Side-chain replacements in a minibinder against a DsrE family protein

A helical methionine, set among alanines and valines and bordered by charged residues, marks the site studied here on a DsrE family protein from Pseudomonadota.

The target sequence is: MVEDIGRAPADARFAVAFDVPGAAELGELNPAIERAAKFVNMHVAHGVPEDDIRIAIVIHNVAVFDTLTEDARSAHGLGENASAAMIRAMLGQGVRFIVCGQSAAGLGVRRDELIPGVEIALSAMTAHALLQQHGYTLNPF

The starting minibinder, 80 residues long, is: SSLRKRVKKLLKKLLKLLNKPELDREVVEEAAKIIKKIKDIIAEGDDDDDDEEDRRFIRFINSILYFFEKYVKKQLEKNQ

Predicted complex (target, then binder):
């Protein structure tokens, strides 16, 4: 039962996974990363302590390119990564970024090309399964 | 909208400053000034009742600034 639609439940605690298959347009922040940031800001603004919000962002397909360092972007013939600053900021707050190893391999992306702190899993399916086993729910948006 | 255009320009500059692999004190201090300027513009213009796009945009900017403020503060502490 929802206590009040205008506020979060008094004991709300969240562990939420986001699934991100698509890269941003050049020069733009990845919209799915932005949705994850909105979730955090909205619930903090409505009284959920930030320590009670855990976010994992599972990156696969061409979205892997948005997790690359500047040097790696250049090595792949890609332009600037407009998401890099936001990813670094979110990692610093404990948000997890987990790259699909199958996608990375298929795109020729090595582990050392990922922004430091970005994790790699065997696959996106593996990451989601393990996250769910550890209490993360999937945000379907 | 004038608000969205002004803030987008500042956001673009902020992202360029923060997208560098290492941030020296001068860059971090400039980023902090830009964040403050964005917040000031939003505070002055958030009474535009007829522009739903401005309200969505402001929520978007606040979500981004939540993380960037913490990031910049942490970087300033490292550069003391």
């Amino acid at each position: 039962m929802v206590e009040d639609i205008g506020r979060a439940p008094a004991d709300a605690r969240f562990a939420v996974a986001f699934d991100v298959p698509g890269a941003a347009e050049l020069g733009e922040l990845n919209p799915a990363i932005e949705r994850a940031a909105k979730f955090v800001n909205m619930h903090v603004a409505h009284g959920v302590p930030e320590d009670d919000i855990r976010i994992a962002i599972v990156i696969h397909n061409v979205a892997v390119f948005d997790t690359l360092t500047e040097d790696a972007r250049s090595a792949h013939g890609l332009g600037e990564n407009a998401s890099a600053a936001m990813i670094r900021a979110m990692l610093g707050q404990g948000v997890r970024f987990i790259v699909c190893g199958q996608s990375a391999a298929g795109l020729g992306v090595r582990r050392d090309e990922l922004i430091p702190g970005v994790e790699i899993a065997l696959s996106a399916m593996t990451a989601h399964a393990l996250l769910q086993q550890h209490g993360y729910t999937l945000n379907p948006f | 909208s004038s608000l969205r255009k002004r803030v987008k320009k500042l956001l673009k500059k902020l992202l360029k400053l923060l997208n560098k692999p290492e941030l020296d004190r001068e860059v971090v201090e400039e980023a902090a000034k830009i964040i403050k300027k964005i917040k000031d513009i939003i505070a002055e213009g958030d009474d535009d009742d007829d522009d739903e796009e401005d309200r969505r945009f402001i929520r978007f900017i606040n979500s981004i600034l939540y993380f960037f403020e913490k990031y910049v503060k942490k970087q300033l502490e490292k550069n003391q």

Every complex described here is a computed model, and every effect on binding is estimated from its interface rather than measured. At the start, the binder lays helix 3 across the target's M86 and its neighbours, while helix 1 reaches the loop around the target's N81. Each candidate is made from the best design so far, called the parent, and compared with it.

(1) F67V replaces a helix 3 phenylalanine that rests against the target's A37, V40, M86, M90 and Q93. The result is a predicted loss. Valine keeps M86 and M90, adds A89 and hydrogen bonds to Q93 through its backbone, but gives up A37 and V40. It is probably too short to span this largely nonpolar pocket.

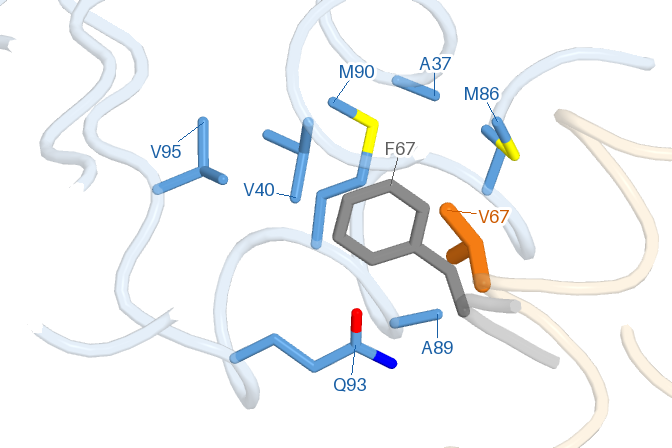
F67V is shown among the target's A37, V40, M86 and M90, with the old side chain gray, the new one orange and target residues blue. Throughout, dashed lines are the polar contacts of just the one model drawn; the discussion ignores those that don't recur across predictions.

(2) K74L changes a helix 3 lysine that hydrogen bonds to the backbone of the target's G92. Predicted binding is essentially unchanged, and the parent stays. Leucine finds no lasting partner, which suggests that the bond contributes little.

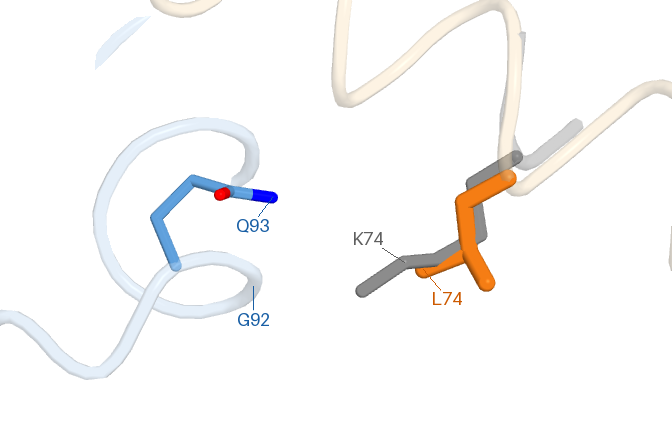
K74L is shown beside the target's G92 and Q93.

(3) N19L+N62L replaces two asparagines. N19, on helix 1, hydrogen bonds to the target's E80 and the backbone of N81 and A85, while N62, on helix 3, grazes the target's N41. A large predicted loss follows, and the binder cannot be placed reliably. Leucine's inability to make the side-chain bonds of N19 is a plausible cause, although the two replacements are not separated.

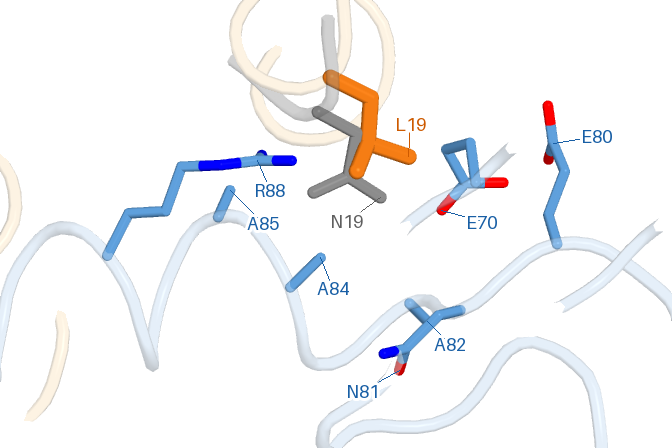
N19L is shown with the target's E80, N81 and A85.

(4) I64N+Y66H alters helix 3, where I64 touches the target's M86, and Y66 lies against its V40 and V44 and hydrogen bonds to its E50. The pair brings a large predicted loss. No dependable binding arrangement emerges, perhaps because both replacements remove nonpolar surface, but neither can be blamed alone.

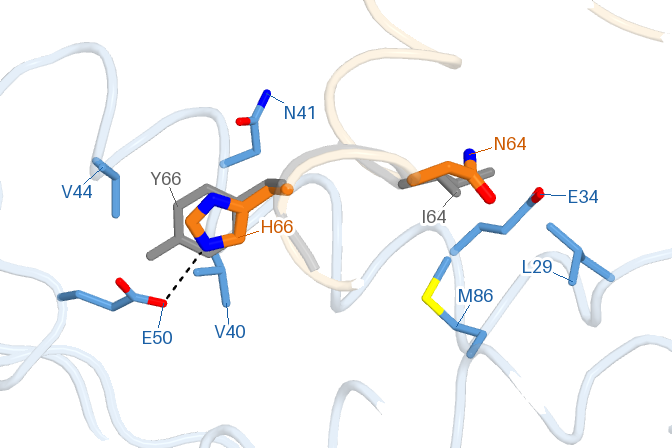
I64N+Y66H is shown with the target's V40, V44, E50 and M86.

(5) F67N exchanges the ring lying between the target's A37, V40, M86 and M90 for a small amide. The predicted loss is large, and the binder's position becomes uncertain. Asparagine presumably neither fills the pocket nor finds enough polar partners there to repay shedding its water.

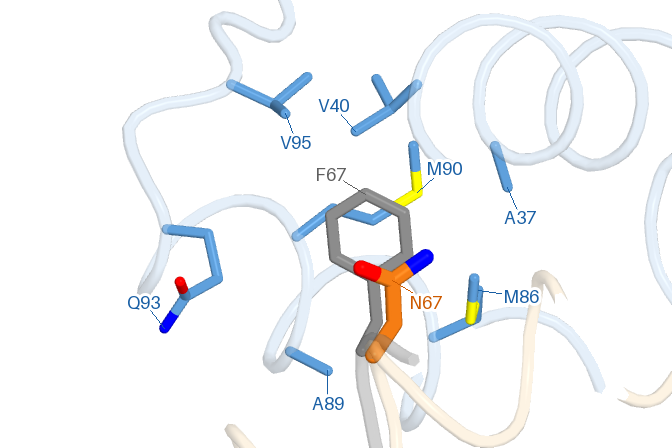
F67N, overlaid on the parent's pose, is shown with the target's A37, V40, M86 and M90.

(6) P21A replaces a binder loop proline that brushes the target's E70 and R88. The prediction is neutral, so the parent is retained. Alanine makes the same glancing contacts, and proline's rigidity appears unimportant here.

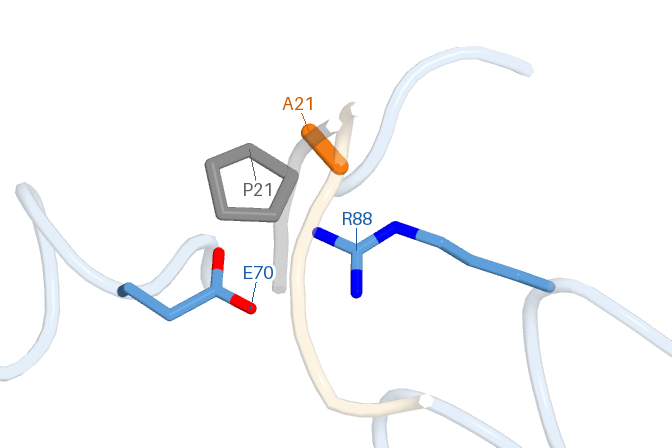
P21A is shown near the target's E70 and R88.

(7) F68E puts glutamate in place of a helix 3 ring that covers the target's A85, M86 and A89. This candidate suffers a large predicted loss and has no well-defined placement. The likely reason is the cost of burying a negative charge against nonpolar side chains.

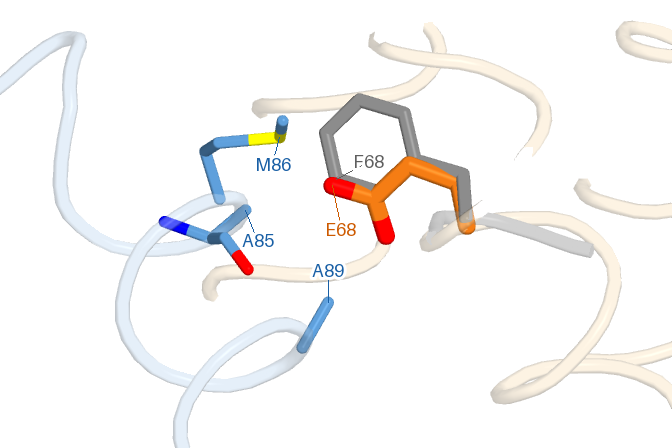
F68E is shown with the target's A85, M86 and A89.

(8) K20A+F68D changes a loop lysine that skims the target's R88, together with the ring over its A85, M86 and A89. A large loss is predicted, with no trustworthy model of the complex. The resemblance to F68E points to the carboxylate, though K20A is not tested separately.

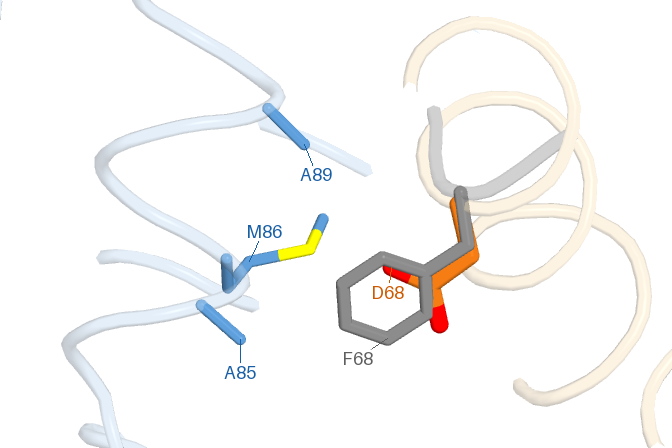
F68D, overlaid on the parent's pose, is shown with the target's A85, M86 and A89.

(9) R59F replaces a helix 3 arginine that has no persistent contact with the target. It yields a predicted gain and becomes the parent. The new ring lies against the target's K38 and M42, while the binder's F60 and S63 also reach K38, and S63 hydrogen bonds to the target's N41. Phenylalanine probably extends the interface by covering methionine and the hydrocarbon stem of lysine, whose charge would tend to repel arginine.

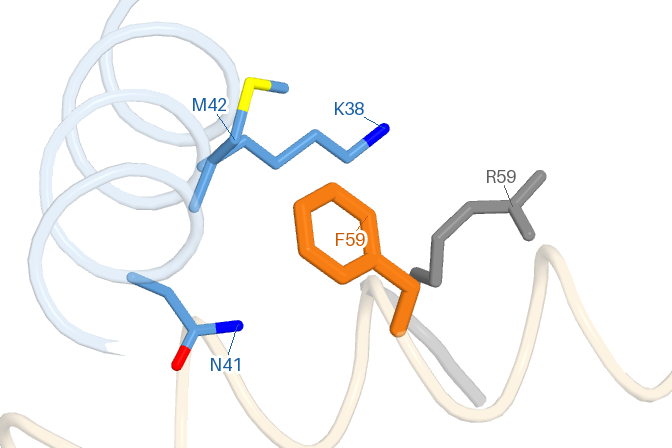
R59F is shown with the target's K38, N41 and M42.

(10) L15V+F67Y alters a helix 1 leucine without a stable target partner and the ring in the pocket lined by the target's M86 and M90. The outcome is a large predicted loss. V15 meets the target's A82, and Y67 adds A89 and V95 but leaves V40, while the binder's Y66 parts from the target's V44. The added hydroxyl may shift helix 3, although L15V could share responsibility.

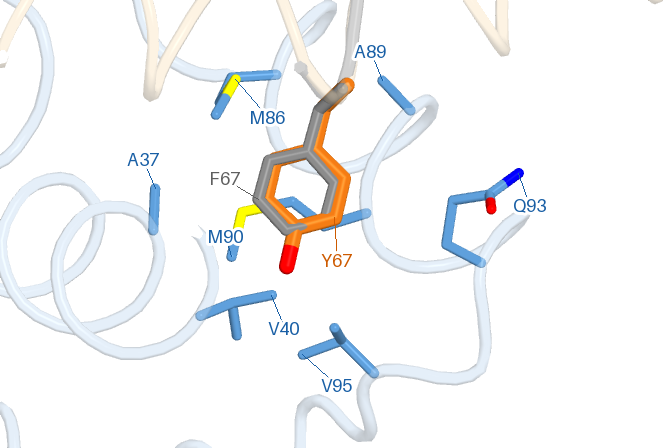
F67Y is shown with the target's V40, M86, A89, M90 and V95.

(11) P21A, now on the parent carrying R59F, again removes the proline lightly touching the target's E70 and R88. Predicted binding stays about level, and the replacement is not kept. Alanine remains peripheral. The binder's F60 picks up the target's L29 and its N19 loses the bond to A85, apparently with little net effect.

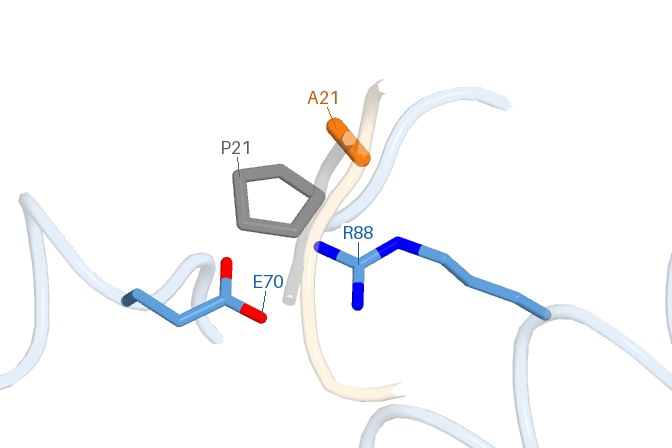
P21A is shown beside the target's E70 and R88.

(12) S63L enlarges a helix 3 serine that sits against the target's A37, K38 and N41 and hydrogen bonds to N41. The candidate shows a large predicted loss and settles into no convincing pose. Leucine cannot make that bond and is probably too bulky where the helices approach so closely.

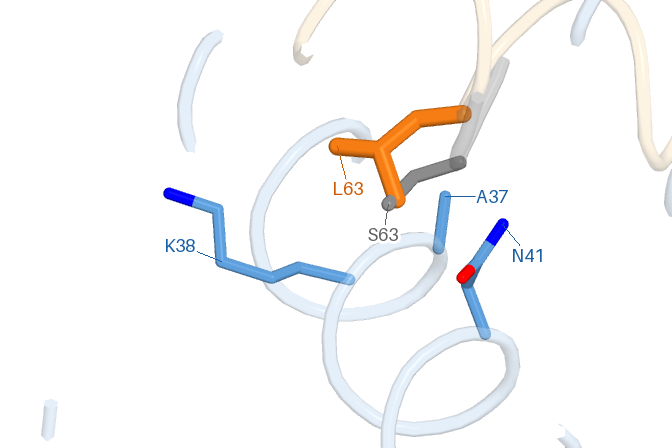
S63L is shown with the target's A37, K38 and N41.

(13) P21F+F67W changes the loop proline near the target's E70 and R88 and the ring against its M86 and M90. Together they produce a large predicted loss, leaving the binder's placement unresolved. Tryptophan may overfill the pocket, but harm from P21F cannot be excluded, since tolerance of alanine says little about a larger residue.

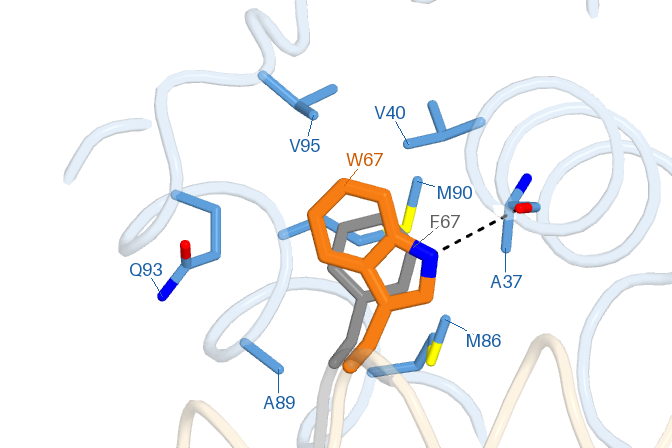
F67W is shown with the target's A37, V40, M86 and M90.

(14) N19L+F67I replaces the asparagine bonded to the target's backbone at N81 and A85, along with the pocket phenylalanine. Here the prediction is a large loss. L19 touches the target's E70 and E80 and bonds to R88 through its own backbone. I67 stays in the pocket but misses the target's V40, and the binder's Y66 loses V40 and V44. Forfeited hydrogen bonds and a poorer fit may both contribute.

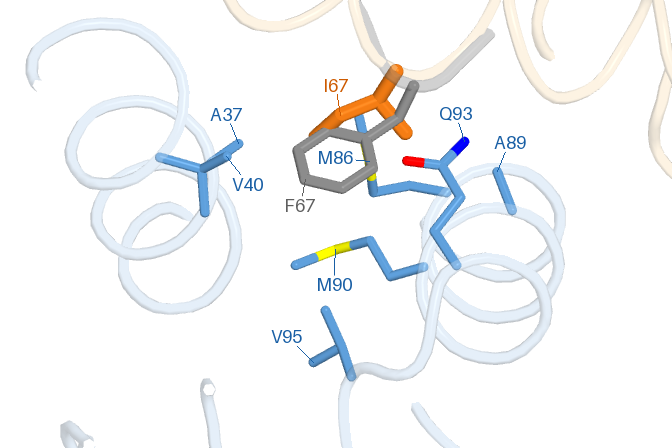
F67I is shown with the target's A37, V40, M86 and M90.

(15) F60S replaces a helix 3 ring that leans on the target's E34 and K38. A predicted gain makes this candidate the parent, with R59F retained. Serine hydrogen bonds to both residues, while the binder's I64 gains contact with E34 and its P21 with the target's R88. A small hydroxyl group seems to suit this charged patch better than a bulky nonpolar ring.

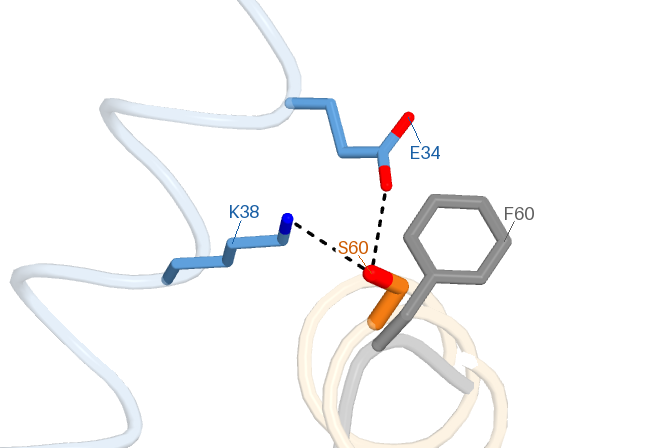
F60S is shown with the target's E34 and K38.

(16) Y66R+F68L changes the tyrosine that meets the target's V40, V44 and E50 and the phenylalanine over its A85, M86 and A89. The pair gives a predicted gain and is carried forward. R66 runs along the target's N41 and V44 and forms a salt bridge with E50, while L68 keeps only M86. Elsewhere, the binder's K16 reaches E80, the F67 backbone bonds to Q93, and P21 draws away from R88. Charge pairing may help while leucine preserves a nonpolar face, but neither replacement is isolated.

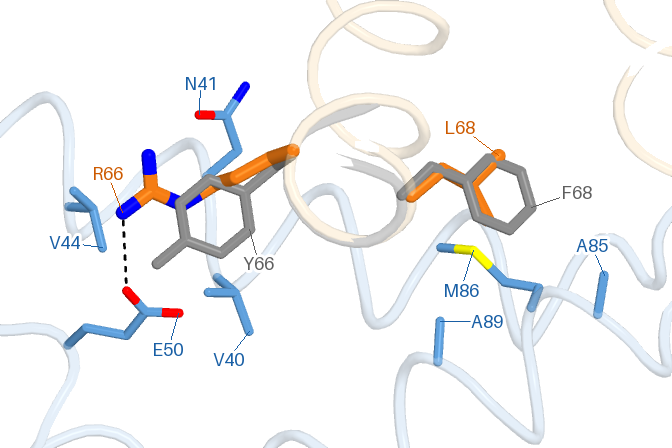
Y66R+F68L is shown with the target's N41, V44, E50 and M86.

The best design is R59F+F60S+Y66R+F68L, a large predicted gain over the start, with a confidently modelled interface.

Its sequence is: SSLRKRVKKLLKKLLKLLNKPELDREVVEEAAKIIKKIKDIIAEGDDDDDDEEDRRFIFSINSILRFLEKYVKKQLEKNQ

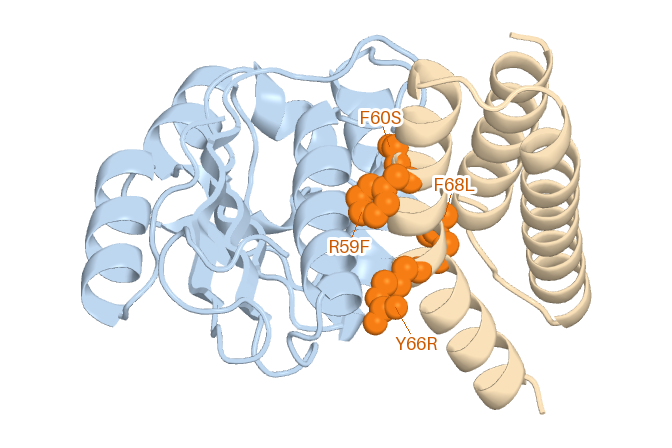
The final complex is shown with the target pale blue, the binder pale orange and the side chains that differ from the start as orange spheres.

The predictions favor an interface carried by binder helix 3, with phenylalanine at position 67 in the pocket formed by the target's A37, V40, M86, M90, Q93 and V95. Every candidate that replaces it fares worse, although only valine and asparagine are tested alone. Beside it, the models favor nonpolar residues at binder positions 64 and 68 against the target's M86, with leucine serving at 68 in the company of R66.

Around this core, the preferred binder has phenylalanine at 59 over the target's K38 and M42, serine at 60 by E34, and serine at 63 by N41. Its R66 and K70 pair with the target's E50. On helix 1, N19 bonds to the target's backbone and seems worth keeping, though it is only ever replaced alongside another residue, and K12 and K16 form salt bridges with the target's E28 and E80. P21A and K74L make little predicted difference. The changes to avoid, on this computed evidence, are an acid at 68, a bulky residue such as leucine at 63, and departures from phenylalanine at 67.